User: The target is a phosphoesterase from Bacillota, with this sequence: MKIAVVSDTHGNNKDIIEKLSEIEKPDILFHLGDYVNDGVKISKALGIKTIIVRGNGDYLHTEYNEDEIIEFKGKKFFLTHGHKYNVQNGITNLYYKGLELGANVVLFGHTHIPIVENLENMIIMNPGSPSLPRNAVKIKTFGIINIGNSIDTKIIQIN

The starting nanobody is: QVQLVESGGGLVQAGGSLRLSCAASGFLFSAIGDAWFRRAPGKEREFVAYIDEVVDVIEYTDSVKGRFTISRDHAKNTVSLQMNSLRPEDTAVYYCAKWFYGSDDGYYYWGQGTRVTVSA

Predicted starting complex, target first:
Amino acid sequence: MKIAVVSDTHGNNKDIIEKLSEIEKPDILFHLGDYVNDGVKISKALGIKTIIVRGNGDYLHTEYNEDEIIEFKGKKFFLTHGHKYNVQNGITNLYYKGLELGANVVLFGHTHIPIVENLENMIIMNPGSPSLPRNAVKIKTFGIINIGNSIDTKIIQIN
Amino acid sequence: QVQLVESGGGLVQAGGSLRLSCAASGFLFSAIGDAWFRRAPGKEREFVAYIDEVVDVIEYTDSVKGRFTISRDHAKNTVSLQMNSLRPEDTAVYYCAKWFYGSDDGYYYWGQGTRVTVSA
């Protein structure tokens, strides 16, 4: 099972749509907010089933939850934009929330910086931003998760 | 208790090689990337090399390109700087640094430094 993870598109979807059309089609897309409307546009453009959580820039879009807990193949996924867990100051609060929830995979955004932490019984991932990167090298990114016998994660460079 | 410890410095003749190593301990989470900086006597600290944790990017300052190689060993939690074809102007205290996750300014955590002296 292949999952695409996208966050912090901020109204610019050209590069991520083009890149996703060049790879093997994911079974599902997670859009982690900023902006929820981008998740809808990407879903329609590519015909991909999409789960969306709202970000801090989506505060009026109450039709989307801030957090989602989802199970795939017996693995628990915790999806959040992350702003409510103060991820701009580090991921410690998010880590402890993941432990409280028994999450196997924690997905967050907000900072526009890609991260993959492989911890005992938990993976924490930020896909970065496909449009507004804030990592040191200014590389546009998104995430791929493959679920098979184990969970495999990758950060994919767009530029 | 968080620590960065550099090793591998010393005295070497021009044209020689040294391998610097930076061992990290006590960090709960990974850094965004790792860097080497150096400070020559009477000069400001300058960038030498950077390796990103997540994306496949390595950067060098121009004066060391082709001579120095930065690498990471995840199993040992170490970052190394292989320095070949050393010159007297490479004489400096070399610092490893970690750029830690943060929203606005990206913090470098710094080691104490290891001295490299290149004699003519």
């Amino acid at each position: 099972m292949k999952i695409a993870v996208v966050s912090d598109t901020h109204g610019n979807n050209k590069d991520i749509i083009e890149k996703l059309s060049e790879i093997e089609k994911p079974d599902i897309l997670f859009h982690l907010g900023d902006y929820v409307n981008d998740g809808v546009k990407i879903s329609k453009a590519l015909g991909i089933k999409t789960i969306i959580v709202r970000g801090n820039g989506d505060y009026l879009h109450t039709e989307y939850n801030e957090d989602e807990i989802i199970e795939f193949k017996g693995k628990k996924f915790f999806l959040t934009h992350g702003h409510k867990y103060n991820v701009q100051n580090g991921i410690t609060n998010l880590y402890y929330k993941g432990l409280e929830l028994g999450a196997n995979v924690v997905l967050f955004g907000h900072t526009h910086i890609p991260i993959v932490e492989n911890l005992e019984n938990m993976i924490i991932m930020n896909p970065g931003s496909p449009s507004l990167p804030r990592n040191a090298v200014k590389i546009k990114t998104f995430g791929i998760i493959n679920i098979g016998n184990s969970i495999d994660t990758k950060i994919i460079q767009i530029n | 208790q968080v620590q960065l410890v550099e090793s591998g410095g010393g005295l070497v003749q021009a044209g020689g090689s040294l391998r610097l190593s930076c061992a990290a301990s006590g960090f709960l989470f990974s850094a965004i990337g790792d860097a080497w900086f150096r400070r020559a006597p009477g000069k400001e600290r300058e960038f030498v090399a950077y390796i990103d944790e997540v994306v496949d990017v390595i950067e060098y300052t121009d004066s060391v390109k082709g001579r120095f190689t930065i690498s990471r060993d995840h199993a040992k939690n170490t970052v190394s700087l292989q320095m070949n074809s050393l010159r007297p102007e490479d004489t400096a205290v070399y610092y490893c640094a970690k750029w830690f996750y943060g929203s606005d300014d990206g913090y470098y955590y710094w080691g104490q430094g290891t001295r490299v002296t290149v004699s003519a």

Every structure and outcome here is computed, not measured.

Numbering each chain sequentially, what does the binder replacement Phe29→His do?

Advisor: The modelled interaction gets weaker. Phe29, in CDR1, rests against the target's Ile91, Thr92, Tyr95 and Glu117, while the histidine candidate has no reliable placement. A smaller, more polar ring probably suits this partly hydrophobic patch less well. The starting design remains the parent.

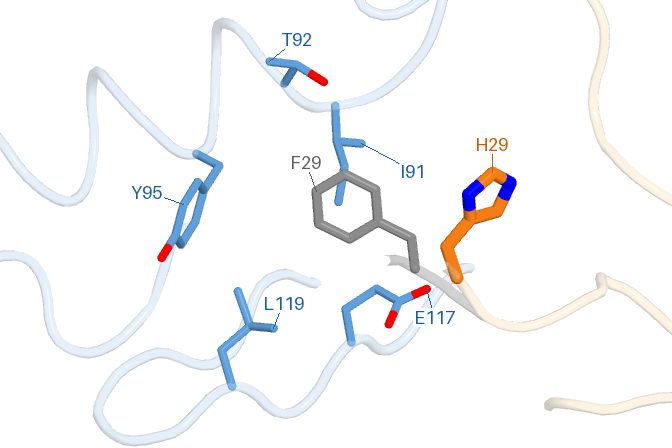
Phe29→His near target Ile91, Thr92, Tyr95 and Glu117, with the old side chain gray, the new one orange and the target's residues blue. In every panel, a dashed line is a polar contact in that particular model; the text counts only contacts that most of the models share.

User: What about Ala31→Ser with Val55→Ile?

Advisor: The pair is predicted to be advantageous, and this candidate becomes the parent. Position 31 in CDR1 makes no consistent contact either way. In CDR2, Val55 touched target Ile139 and Gln157; Ile55 reaches Pro114, Ile139 and Ile155, and its backbone hydrogen-bonds to Gln157. The extra carbon may fill a hydrophobic hollow, though this comparison cannot separate the replacements.

The binder also shifts. Its Phe29 leaves target Thr92 and Tyr95 for Gly90, its Val54 gains target Ile115, and its Trp99 hydrogen-bonds to the backbone of target Arg134.

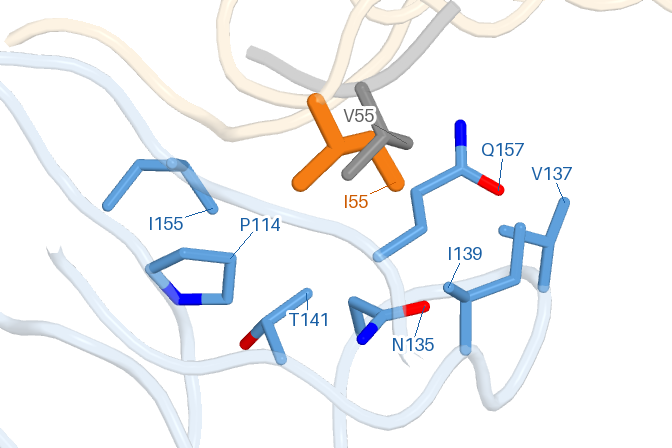
Val55→Ile among target Pro114, Ile139, Ile155 and Gln157.

User: How does Tyr50→Met fare?

Advisor: It is predicted to bind worse, so tyrosine stays. This CDR2 ring lies against target Ala136 and Val137. Flexible methionine may cover them less well, but its placement is too uncertain to tell.

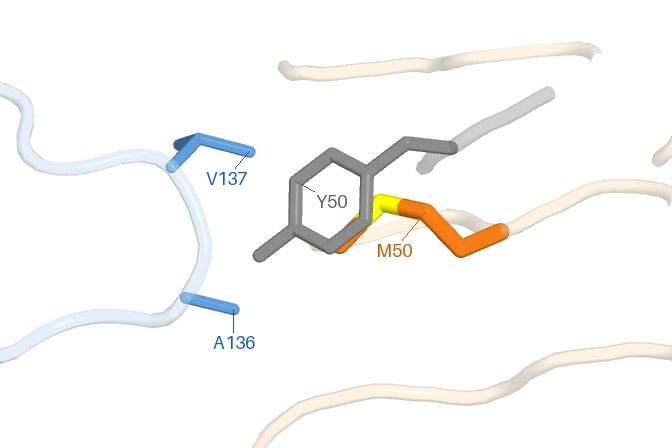
Tyr50→Met beside target Ala136 and Val137.

User: And Val54→Phe?

Advisor: The modelled interaction gets much weaker, and the parent is kept. Val54 in CDR2 nestles among target Pro114, Ile115 and Ile155. No dependable pose emerges with phenylalanine, whose ring may be too bulky for that space.

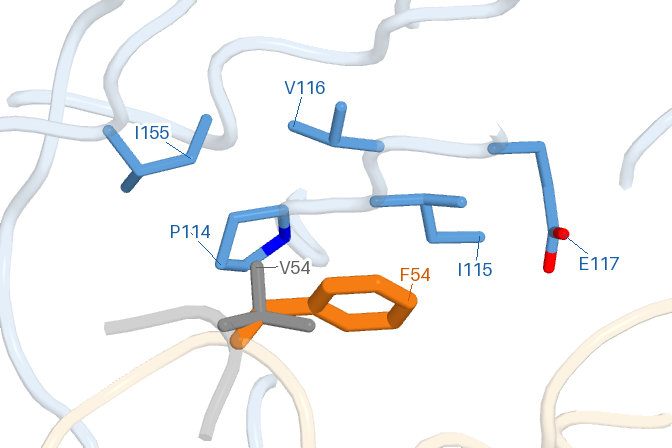
Val54→Phe near target Pro114, Ile115 and Ile155.

User: What happens with Phe29→Gln plus Val57→Gln?

Advisor: Together they are predicted to be very damaging, and neither is retained. In the parent, Phe29 touches target Gly90, and Val57 in CDR2 touches target Ile139. The candidate cannot be placed with confidence. Making hydrophobic contact residues polar is a plausible cause, but each one's share is unknown.

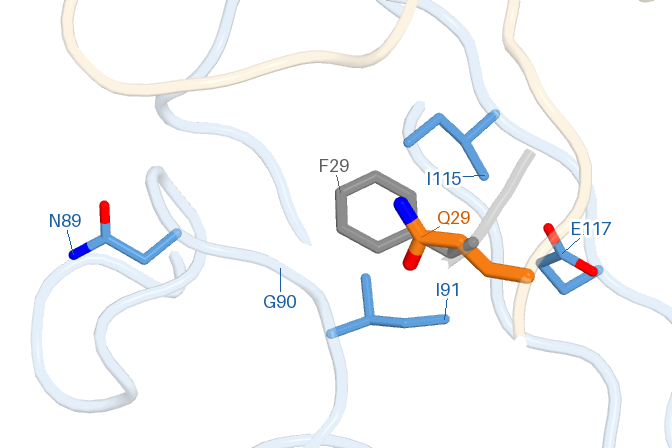
Phe29→Gln near target Gly90, Ile91 and Ile115.

User: What does Tyr101→Leu do?

Advisor: The modelled interaction gets stronger, so Leu101 joins the parent. This CDR3 position keeps its contacts with target Gln88 and Ile113 and trades Ile115 for Thr111, while binder Leu28 gains target Asn89. Leucine may fit more comfortably than the larger ring while still offering a nonpolar surface.

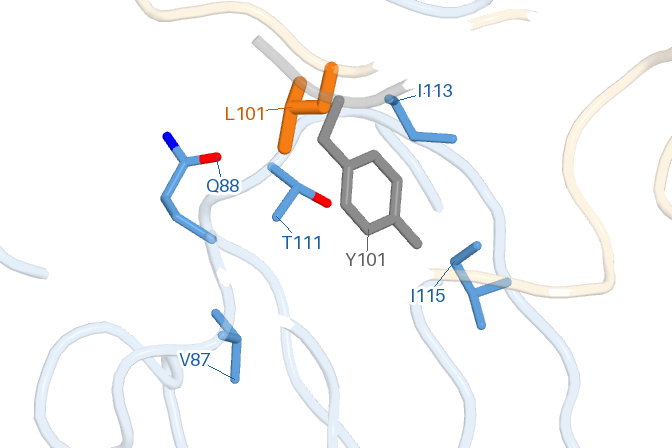
Tyr101→Leu among target Gln88, Thr111, Ile113 and Ile115.

User: How about Ser31→Arg with Tyr108→Pro?

Advisor: This candidate is predicted to bind far worse and is dropped. In the current parent, Ser31 hydrogen-bonds to target Glu117, and Tyr108 in CDR3 grazes target Ala136. The new pose is unreliable. Arginine might be too long despite its complementary charge, or proline might distort the loop.

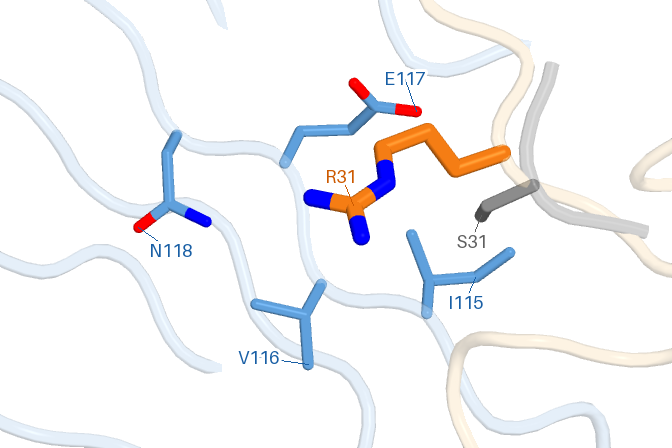
Ser31→Arg near target Ile115, Val116 and Glu117.

User: And Tyr108→Asp alone?

Advisor: Predicted binding is worse, so Tyr108 remains. Its glancing contact with target Ala136 disappears. CDR1 also rearranges: binder Leu28 loses target Asn89, and binder Phe29 moves from target Gly90 and Ile115 to Thr92, Tyr95 and Glu117. So faint a lost contact at 108 hardly explains the result; tyrosine may help support the loop.

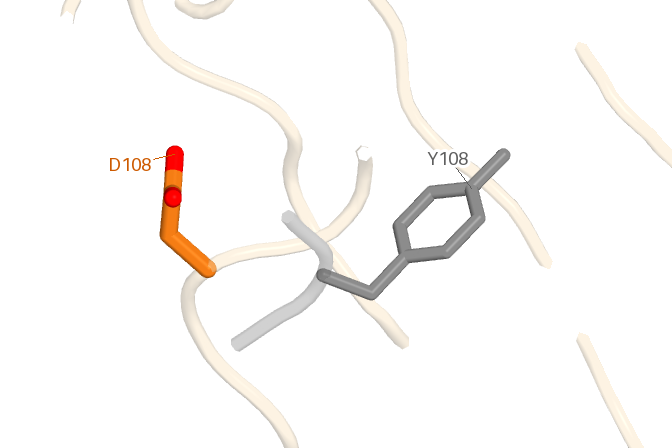
Tyr108→Asp, with the old binder laid onto the new pose and no target residue close enough to draw.

User: What comes of Asp104→Gly?

Advisor: It is predicted to be damaging and is not kept. The backbone of Asp104 in CDR3 hydrogen-bonds to target Arg134, whereas glycine makes no lasting contact, and CDR1 rearranges in the same way. Glycine could in principle form that bond, so added flexibility may be what undoes it.

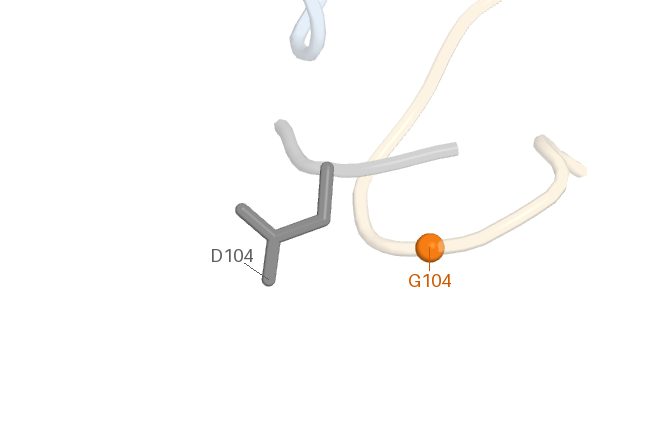
Asp104→Gly, with the old binder laid onto the new pose and no target residue within drawing range.

User: What about Trp99→Arg?

Advisor: It is predicted to be tolerated, with about the same result, so the parent stands. Trp99 in CDR3 hydrogen-bonds to the backbone of target Arg134 and lies against Asn135 and Ala136; arginine only brushes Ala136. The contacts do not explain why this costs so little. The CDR1 rearrangement recurs too, so it does not always signal a loss.

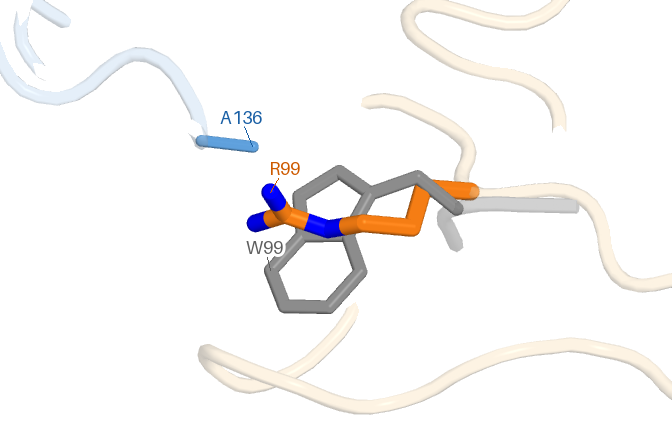
Trp99→Arg near target Ala136, with the old binder laid onto the new pose.

User: How does Ile32→Leu compare?

Advisor: The modelled interaction is essentially unchanged, and Ile32 stays. This CDR1 position switches from target Ile113 to Ile115, apparently an even exchange of hydrophobic contacts.

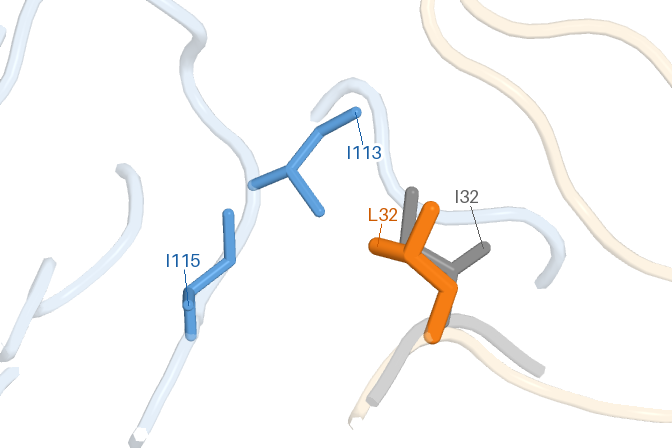
Ile32→Leu beside target Ile113 and Ile115.

User: And Ile55→Val?

Advisor: Returning to valine weakens the modelled interaction, so isoleucine is retained. Valine keeps the backbone hydrogen bond to target Gln157 and touches Ile139 and Gln157, but loses Pro114, and CDR1 again rearranges. This isolates position 55 and suggests that isoleucine's longer reach contributed to the earlier gain.

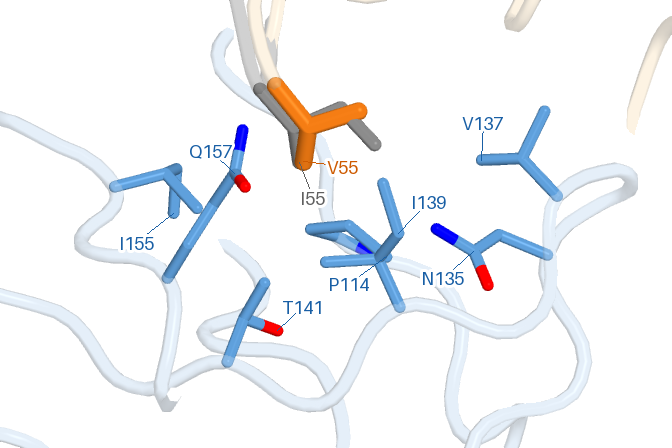
Ile55→Val among target Pro114, Ile139, Ile155 and Gln157.

User: What do Ser31→Phe and Trp99→Val do together?

Advisor: They are predicted to be severely damaging, and the parent is unchanged. With no trustworthy pose, the explanation rests on the old contacts. Phenylalanine's side chain cannot reproduce serine's hydrogen bond to target Glu117, and valine has neither tryptophan's donor for the backbone of target Arg134 nor its breadth over Asn135 and Ala136. Either or both could be responsible.

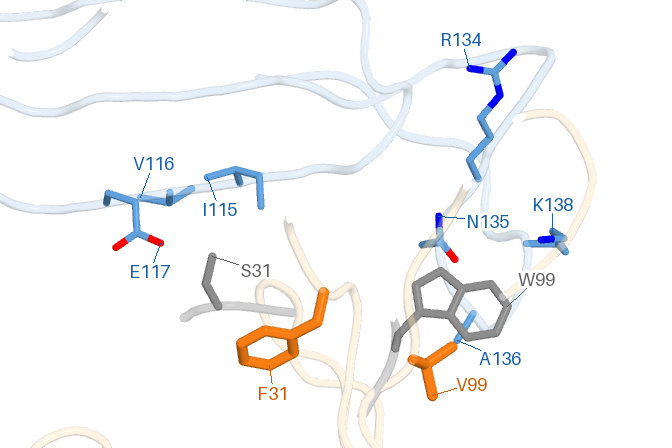
Ser31→Phe and Trp99→Val laid onto the parent's pose, near target Glu117, Arg134, Asn135 and Ala136.

User: How about Ser31→Pro with Val54→Leu?

Advisor: Binding is predicted to be much worse, so both are discarded. No convincing placement is found. Proline lacks serine's hydroxyl and backbone NH, leaving no donor for target Glu117, while leucine may crowd target Pro114, Ile115 and Ile155. Their effects cannot be separated.

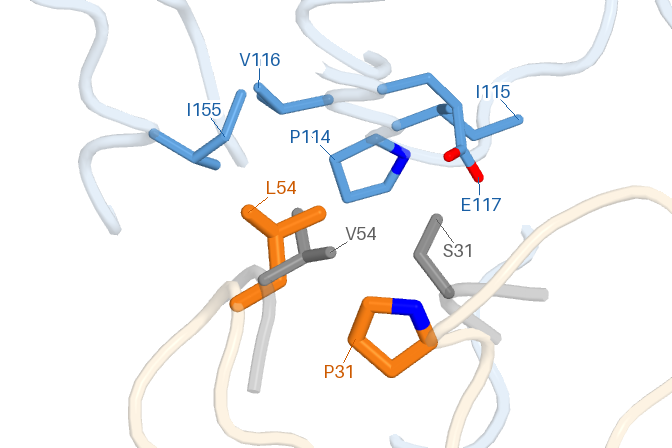
Ser31→Pro and Val54→Leu near target Pro114, Ile115, Glu117 and Ile155.

User: What does Leu28→Gln do?

Advisor: This candidate is predicted to bind better and becomes the parent. Leu28 in CDR1 touched target Asn89 and Gly90. Glutamine keeps the Asn89 contact and adds a hydrogen bond to the backbone of target Gln88. An amide probably suits this polar loop better than a hydrocarbon does.

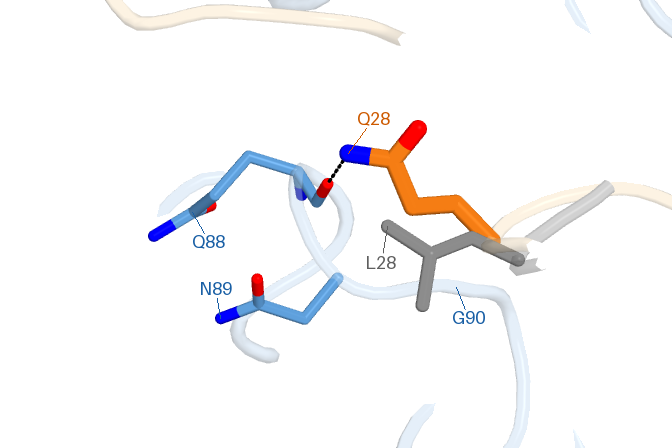
Leu28→Gln beside target Gln88, Asn89 and Gly90.

User: And Tyr50→Leu with Asp104→Met?

Advisor: The modelled interaction gets far weaker, and neither is adopted. Leu50 only skims target Ala136 and Val137, which tyrosine covered, and Met104 loses the backbone hydrogen bond to target Arg134. The binder shifts, its Gln28 leaving target Asn89 and its Phe29 moving to target Thr92, Tyr95 and Glu117. Different single replacements at 50 and 104 were also unfavorable, so both may contribute.

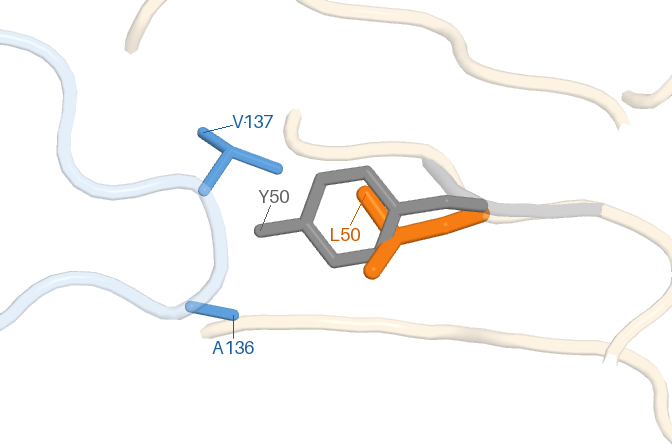
Tyr50→Leu beside target Ala136 and Val137.

User: What if Ile55→Val and Trp99→Arg are combined?

Advisor: The combination is predicted to be highly damaging, so the parent stays. Val55 loses target Pro114, Ile155 and the backbone hydrogen bond to Gln157. Arg99 merely grazes target Arg134, Asn135 and Ala136, without tryptophan's hydrogen bond. The pose shifts, with the same changes at binder Gln28 and Phe29. Loosening CDR2 and CDR3 together may leave neither able to compensate.

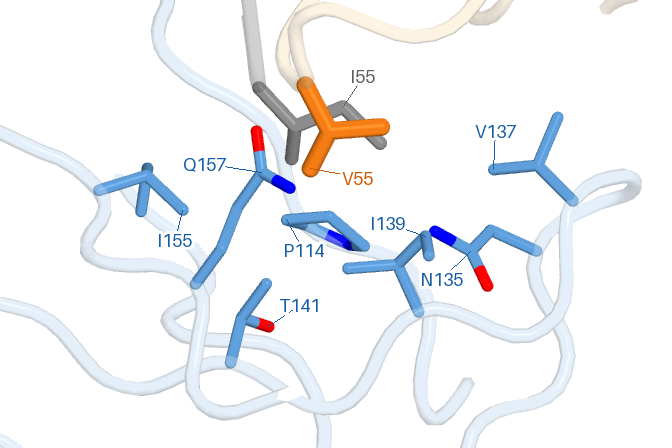
Ile55→Val near target Pro114, Ile139, Ile155 and Gln157.

User: How does Trp99→Arg alone fare in this parent?

Advisor: Here it is predicted to bind worse, and tryptophan is kept. Arginine loses the hydrogen bond and the contact with target Asn135, only brushing Arg134 and Ala136. The binder shifts, its Phe29 moves as before, and its Gln28 loses target Asn89. This replacement was tolerated alongside Leu28, so its cost seems to depend on context, perhaps because Gln28 helps most in the pose that tryptophan supports.

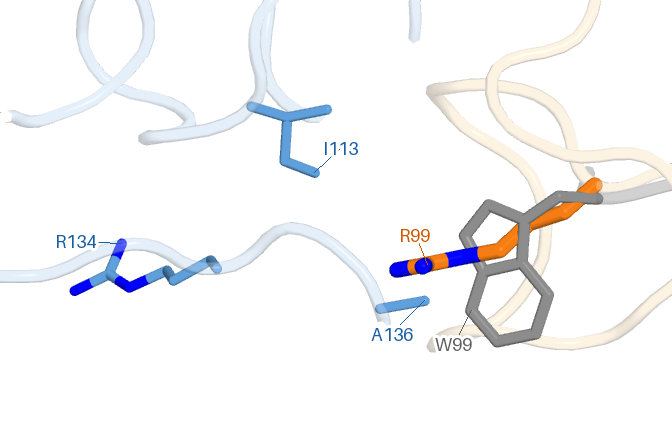
Trp99→Arg near target Ile113, Arg134 and Ala136, with the old binder laid onto the new pose.

User: Which design is best overall?

Advisor: The one carrying Leu28→Gln, Ala31→Ser, Val55→Ile and Tyr101→Leu. It is predicted to bind far better than the start, with a confidently modelled interface.

Its sequence is: QVQLVESGGGLVQAGGSLRLSCAASGFQFSSIGDAWFRRAPGKEREFVAYIDEVIDVIEYTDSVKGRFTISRDHAKNTVSLQMNSLRPEDTAVYYCAKWFLGSDDGYYYWGQGTRVTVSA

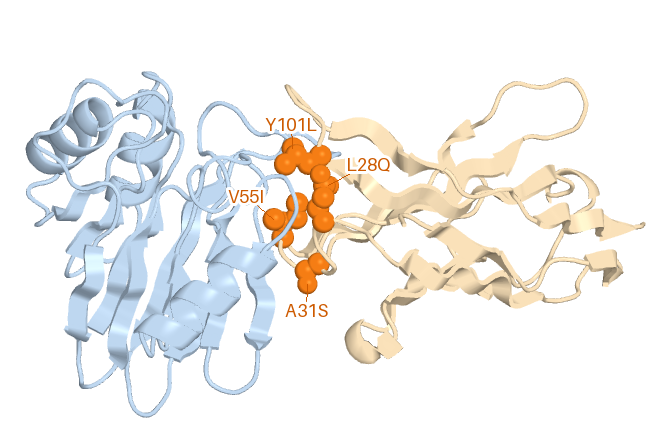
The whole final complex, with the target pale blue, the binder pale orange and side chains that differ from the start as orange spheres.

User: What does this target want from a binder?

Advisor: The predictions favor closely fitted aliphatic side chains at the hydrophobic center: binder Val54 and Ile55 against the patch of target Pro114, Ile115, Ile139 and Ile155, and binder Leu101 against target Thr111 and Ile113. Binder position 32 accepts isoleucine or leucine. Aromatics are favored on either side, with binder Phe29 on target Gly90, Ile91, Phe108 and Ile115, and binder Tyr50 and Trp99 along the target loop from Arg134 to Val137.

Polar contacts complete the modelled interface. Binder Gln28 bonds to the backbone of target Gln88, and binder Ser30 and Ser31 to target Glu117, although Ser31's contribution is never isolated. The backbone of binder Asp104 bonds to target Arg134, and binder Asp105 forms a salt bridge with target Lys138.

In the binder, the predictions argue against polar residues at 29, a bulky ring at 54, shortening 55, glycine at 104, and giving up the tyrosines at 50 and 108. They also favor keeping Trp99, whose exchange for arginine is tolerated in one parent but damaging in another.